# Substitutions in a minibinder against a YdhG-like protein from Actinotalea

Target, a YdhG-like domain-containing protein (possibly a single domain of it): MATRKPPAHRPEEVDAYLAALPVGQRDALDALRRQIRDVAPAATERVAYGVPSFHHDGPLVSYGAFRNHVSLVSQSPALIRRLADRLTGLDVSGSTIRFAPESPLPPEVVELVVRERLAENAARREARETGRTRGTAD

Starting binder, 84 residues: SEALRREFYARFDRVAEAAAAEARRLMRRRPRPDPAAVFRRLMRERAEIVEELFRRMRVAGLVDREEVFVDRRLRLANAIYEAQ

Folding the sequences together gives this model.
């Protein structure tokens, strides 16, 4: 039961993380946080493994500040590959999309990534509940 | 090079897959172990492998962004979490 408990909702950890950032990165990630919440209002958030992280039916997305940029971490490289045509011109690697704080991601890209992650999580939960994924897969 | 970078990403994926497989194996034991304890043990043991792979990737000049390490660590944690 422990791994299926909803993770603790700790928005104050995320507040503290953002408050510690330089203004440019802070403003960019404040905006990204709001965009994610708008798409996934029931998601919980906390700092996990050093970065702000959202959870809904499993890990959803994370985001963070690095040296001279910020990143959205989809946690699904397969999703990023599947959406490649919709992400043309963006700086992607693995499951991450990097952007400069002064050049935010298009809102429709953030919405697309979050909605697709929600769908992946929902499909995985539904499959687990019906017992159709009993092999070595998650 | 792009091919070599892809090989490192494949290695990261294999670490996560191996950790998930071990988590599933441990969770089949009776009496059933505490999932949180299994998670902490596997993260402790396998995060070092992810860190070493990242270090080797950096020495090879293949790291184009530092968040690769965070992304791969999150991938490991999530693979273990979902396996339980």
């Amino acid at each position: 039961m422990a791994t299926r408990k909803p993770p603790a909702h700790r928005p104050e950890e995320v507040d503290a993380y953002l408050a510690a950032l330089p203004v440019g990165q802070r403003d960019a990630l404040d905006a990204l946080r709001r965009q994610i919440r708008d798409v996934a209002p029931a998601a919980t958030e906390r700092v996990a493994y050093g970065v702000p992280s959202f959870h809904h039916d499993g890990p959803l997305v994370s985001y963070g500040a690095f040296r001279n940029h910020v990143s959205l971490v989809s946690q699904s490289p397969a999703l990023i590959r599947r959406l490649a045509d919709r992400l043309t011109g963006l700086d992607v690697s693995g499951s991450t999309i990097r952007f400069a704080p002064e050049s935010p991601l298009p809102p429709e890209v953030v919405e697309l990534v979050v909605r697709e992650r929600l769908a992946e999580n929902a499909a995985r939960r539904e499959a687990r509940e019906t017992g159709r994924t009993r092999g070595t897969a998650d | 090079s792009e091919a070599l970078r892809r090989e490192f990403y494949a290695r990261f994926d294999r670490v996560a897959e191996a950790a998930a497989a071990e988590a599933r194996r441990l969770m089949r034991r009776r009496p059933r172990p505490d999932p949180a304890a299994v998670f902490r043990r596997l993260m402790r043991e396998r995060a070092e492998i992810v860190e070493e792979l990242f270090r080797r990737m950096r020495v090879a000049g293949l790291v184009d962004r530092e968040e690769v390490f965070v992304d791969r660590r999150l991938r490991l944690a999530n693979a273990i979490y979902e396996a339980q």

The site on the target spans strands bearing V51, S53, S62, F66 and T96, loops bearing Y49, Q75 and S95, and helices bearing R117, N121 and R124. The binder meets it mainly through helix 3. All structures and binding effects described here are computed, not measured.

Substitutions are always in the binder. Each variant is compared with its parent, the best design up to that point.

## 1. D71P, L74I, E82R

All three positions lie in helix 3. D71 hydrogen-bonds to target S95, L74 lies against target Y49 and Q75, and E82 forms a salt bridge with target R124. The bottom line is far poorer predicted binding.

The variant has no reliable docked position. Proline lacks a backbone NH and may distort the helix, although its effect is not isolated.

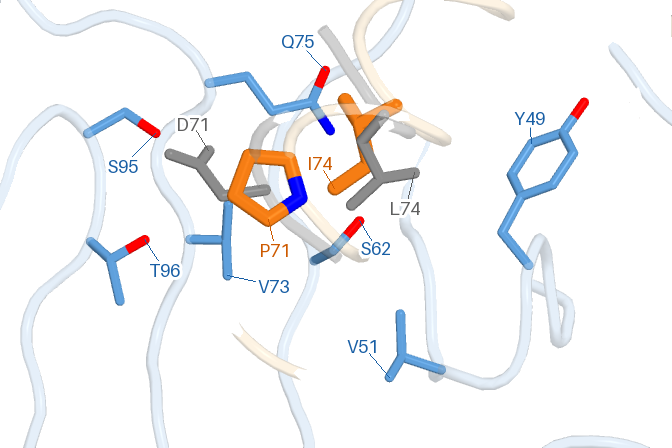
L74I and D71P near target Y49, Q75, S95 and T96, with old side chains gray, new ones orange and target residues blue. In every panel, a dashed line is a polar contact in that particular model; the description keeps to bonds found in a majority of the models.

## 2. E82R

This charge reversal is now made alone, at the glutamate that pairs with target R124. The variant is predicted to be affinity-preserving.

R82 still rests against target R124, though it brings positive charge near that residue and target R117. The salt bridge appears dispensable, and E82R alone is unlikely to explain variant 1. The parent is kept.

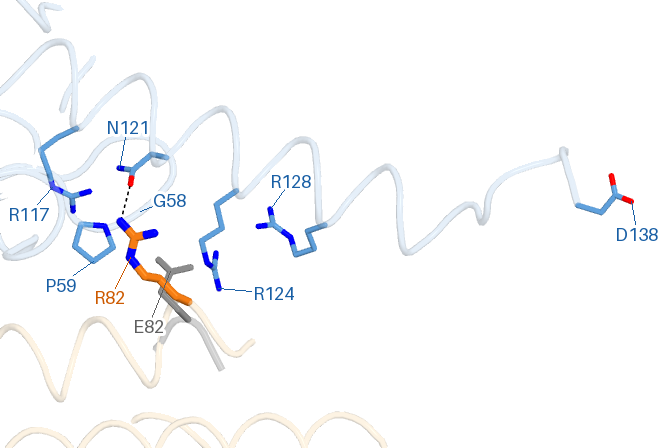
E82R near target R117, N121, R124 and R128.

## 3. E67P, L74I, E82A

E67, early in helix 3, hydrogen-bonds to target H69 and S71. L74 touches target Y49 and Q75, and E82 pairs with target R124. We would expect binding to be much weaker than the parent's.

Again no dependable complex emerges. Variants 1 and 3 share both a helical proline and the β-branched I74, so either could be responsible.

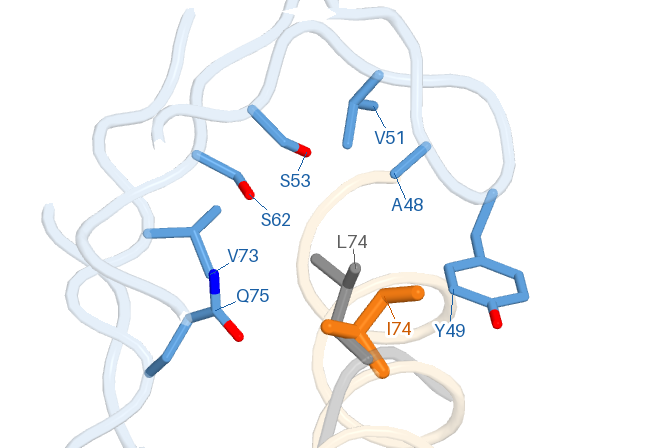
L74I near target Y49 and Q75, with the variant overlaid on the earlier design's pose.

## 4. R72L, L74F, E82Q

In helix 3, R72 has no consistent partner, L74 contacts target Y49 and Q75, and E82 pairs with target R124. The substitutions leave the binder's modelled hold on the target much tighter.

F74 keeps leucine's partners and also reaches target A48, V51, S53 and S62. Q82 hydrogen-bonds to target N121 and R128, while L72 stays off the interface. The binder shifts, and its R5 replaces its R65 as the partner of target D91. Fuller packing by the aromatic ring is a plausible cause, but no substitution is isolated. All three are carried forward in the new parent.

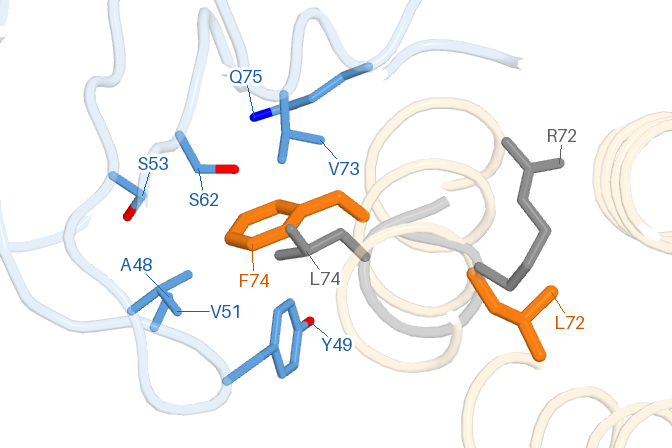
L74F and R72L with target A48, Y49, V51, S53, S62 and Q75.

## 5. D34V, E67D, R73N

Loop residue D34 has no regular contact. E67 hydrogen-bonds to target H69 and S71 and pairs with target R98, while R73 lies on target Y49. All told, the variant is predicted to bind far more weakly.

D67 keeps those polar bonds, N73 still meets target Y49, and V34 grazes target R4. However, the binder moves and loses helix 1 contacts with target D91 and S93. The shorter side chains may force this repositioning, though local contacts explain little.

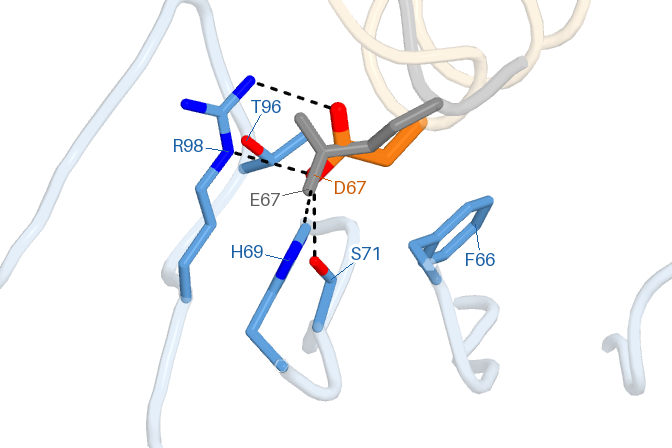
E67D with target F66, H69, S71, T96 and R98.

## 6. G61D

G61 sits in the loop before helix 3, with no persistent target contact. The net prediction is essentially unaffected binding.

D61 only brushes target R67, probably too loosely for their opposite charges to matter. It is not carried forward.

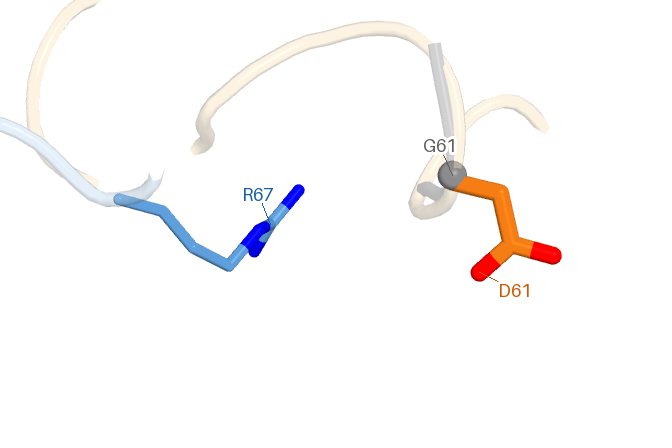
G61D near target R67.

## 7. Y9R, F74D, N78L

Y9, in helix 1, contacts target S93 and R98. F74 is surrounded by target residues including Y49 and V51, and N78 hydrogen-bonds to the backbone of target Q75. The variant is predicted to be strongly affinity-lowering.

R9 pairs with target D91, but binder R5 loses that pairing. L78 touches target P59, Q75 and R117 without the hydrogen bond. D74 bonds to target S62 but gives up much of the ring's packing. Placing a charge in this partly nonpolar pocket is a likely cost, though the other substitutions may contribute.

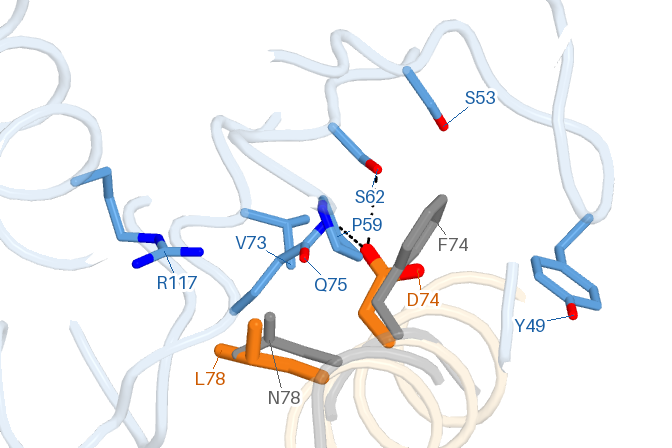
F74D and N78L with target Y49, P59, S62, Q75 and R117.

## 8. E17D, D64I, E66D

E17, in helix 1, skims target P77 and R81. Loop residue D64 touches target F66 and H69 and hydrogen-bonds to the backbone of target R67. E66, in helix 3, rests on target F66. We would expect much weaker binding than the parent's.

D17 and I64 make no lasting contacts, and D66 pairs with target R67. The binder shifts, releasing target D91 and S93 from helix 1. D64 may help seat the start of helix 3, a polar role isoleucine cannot fill, but it is not tested alone.

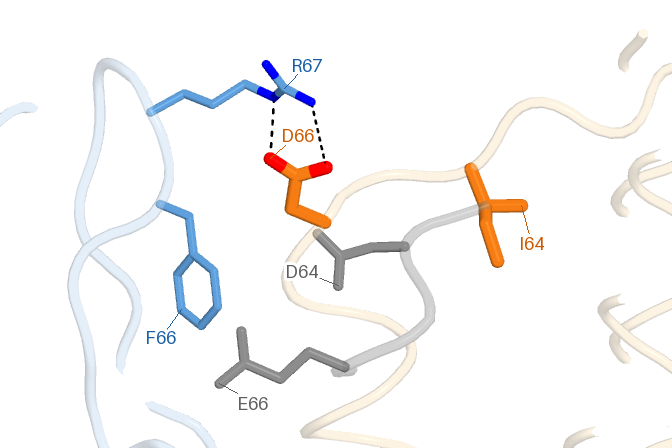
D64I and E66D near target F66 and R67, with the old binder overlaid on the new pose.

## 9. Y9L

Y9 lies against target S93 and hydrogen-bonds to target R98. The substitution leaves the modelled hold about as it was.

L9 retains only the contact with target S93, while binder R6 gains a salt bridge to target D91. The tyrosine hydroxyl seems unnecessary, or its loss is offset. The parent stands.

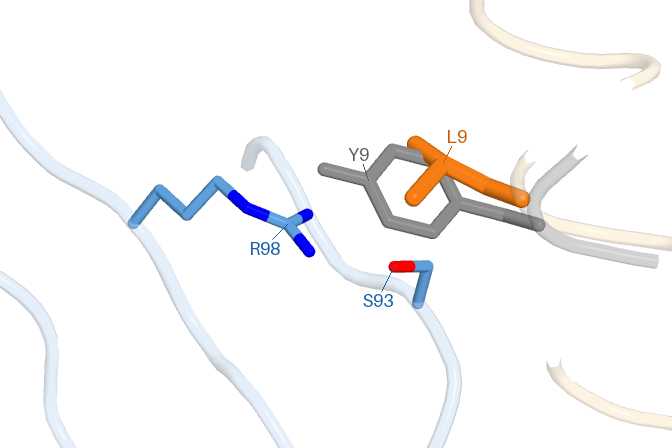
Y9L with target S93 and R98.

## 10. R75S

R75, in helix 3, leans on target P77. Overall, the variant is predicted to bind more strongly.

S75 keeps that contact and adds a hydrogen bond to target S95, and binder D71 now also bonds to that residue's backbone. A small polar side chain probably lets the helix settle against this loop, outweighing a few contacts lost elsewhere. R75S is carried forward in the new parent.

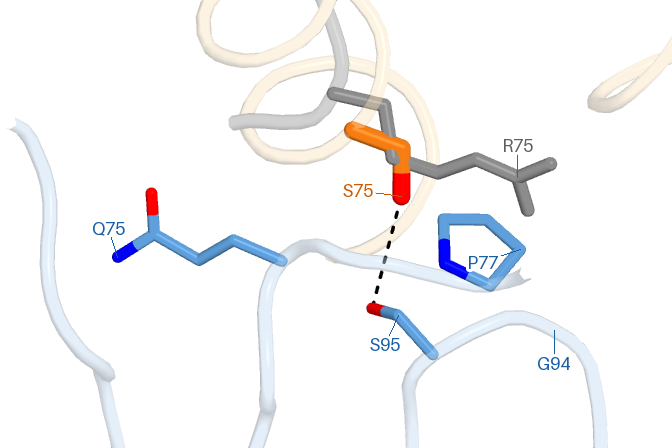
R75S with target Q75, P77, G94 and S95.

## 11. Y9A, D13K, Y81F

In helix 1, Y9 touches target S93 and R98, and D13 hydrogen-bonds to the backbone of target G94. In helix 3, Y81 covers target G58 and P59 and bonds to target R124. The bottom line is poorer predicted binding.

A9 touches only target S93, and K13 merely grazes target R81 and G94. F81 keeps its packing but loses the side-chain hydrogen bond. These small losses may add up; their shares are unknown.

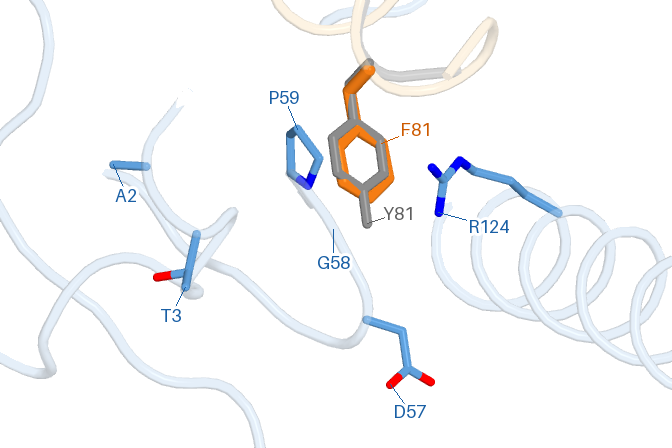
Y81F with target G58, P59 and R124.

## 12. F74W

F74 occupies the pocket formed by target A48, Y49, V51, S53, S62, V73 and Q75. The variant is predicted to be affinity-preserving.

W74 reaches target P59 and hydrogen-bonds to target S62, but loses target V51 and V73. The larger ring apparently trades contacts without net gain, so F74 stays.

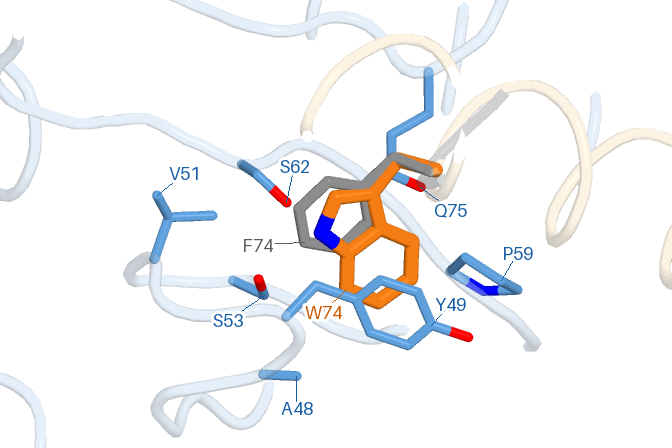
F74W with target Y49, V51, P59, S62 and Q75.

## 13. Q82R

Q82 hydrogen-bonds to target N121. We would expect binding on par with the parent's.

R82 keeps that bond and adds one to the backbone of target E120, but sits near positively charged target R117. As in variant 2, the position seems tolerant of charge. Q82 is retained.

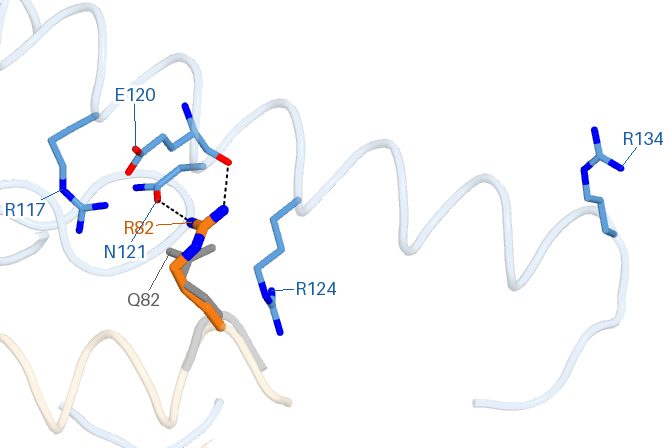
Q82R with target R117, E120, N121 and R124.

## 14. A83M

A83, at the end of helix 3, makes no sustained target contact. The substitution leaves the modelled hold essentially unchanged.

M83 finds no steady partner either, which probably explains the result. The parent is kept.

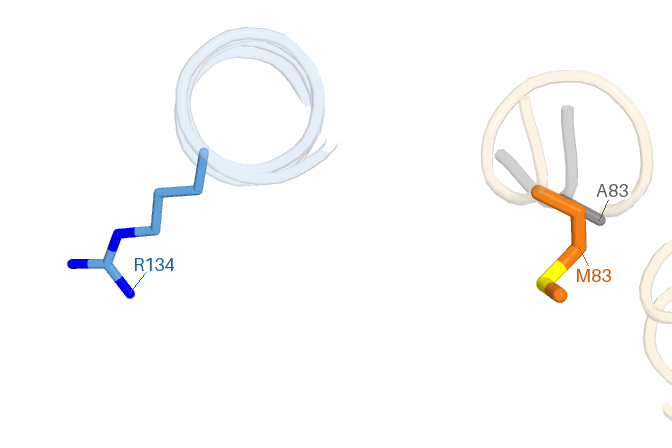
A83M near target R134.

## 15. F39I, D71G, A83Y

F39, in helix 2, rests on target Y49. D71 hydrogen-bonds to target S95 and T96, and A83 has no partner. Taken together, the variant is predicted to bind far more weakly.

I39 and G71 both lose their contacts, Y83 touches target D138, and the binder shifts. Glycine removes a hydrogen-bond network and destabilizes helices, making D71G a likely but unproven cause.

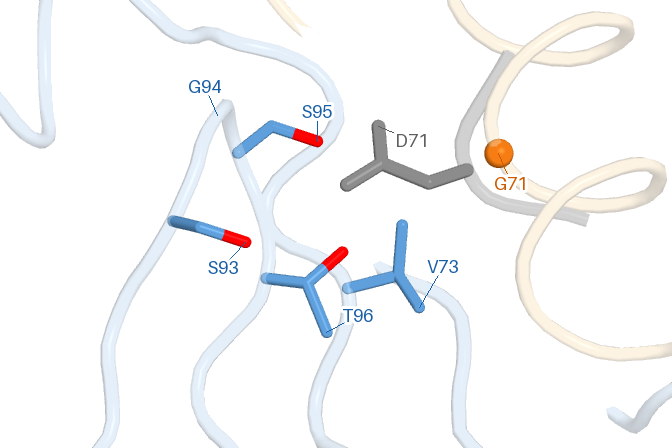
D71G with target G94, S95 and T96.

## 16. F39H

F39 again starts out against target Y49. The net prediction is unaffected binding.

H39 preserves the contact, suggesting that a more polar flat ring serves equally well. The parent is retained.

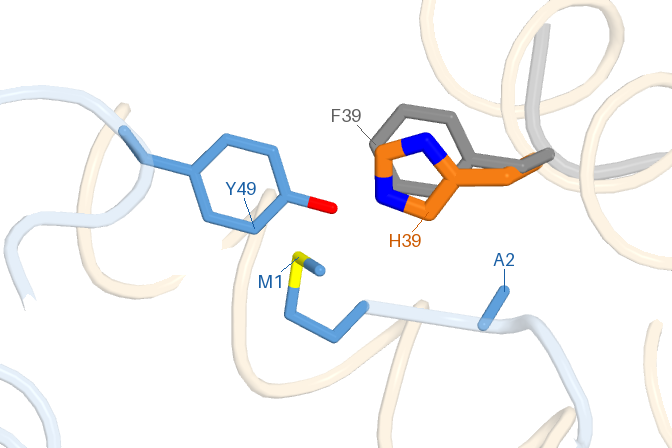
F39H with target M1, A2 and Y49.

## Final design and target preferences

The best design is variant 10, carrying R72L, L74F, R75S and E82Q. Its predicted binding is far better than the starting binder's, and its interface is modelled with confidence.

Final sequence: SEALRREFYARFDRVAEAAAAEARRLMRRRPRPDPAAVFRRLMRERAEIVEELFRRMRVAGLVDREEVFVDLRFSLANAIYQAQ

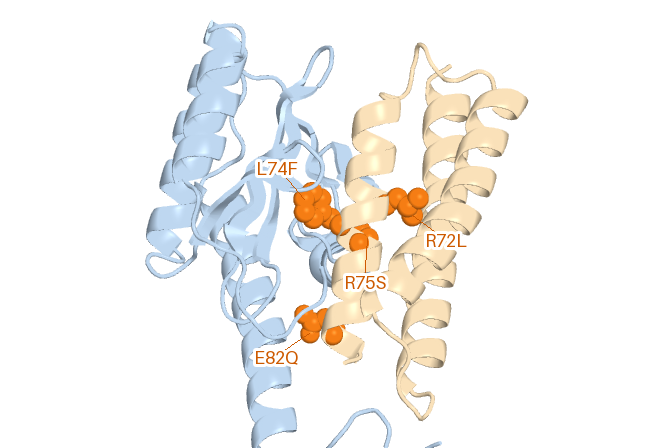
The whole final complex, with the target pale blue, the binder pale orange and side chains that differ from the start as orange spheres.

The predictions favor an intact helix 3 with an aromatic residue, phenylalanine or tryptophan, at binder position 74, in the pocket beside target Y49 and Q75. They also favor a small hydrogen-bonding residue at binder position 75, facing target S95.

Less directly, they support keeping binder D64, E67 and D71 as polar anchors, along with the hydrogen bonds of binder D13, N78 and Y81. These residues are only ever changed in combination. Binder position 9 accepts leucine, 39 accepts histidine, and 82 accepts arginine, while single changes at 61 and 83 offer no predicted gain.

The features to avoid, each seen only alongside other substitutions, are proline or glycine within helix 3, isoleucine or aspartate at binder position 74, and loss of the polar anchors.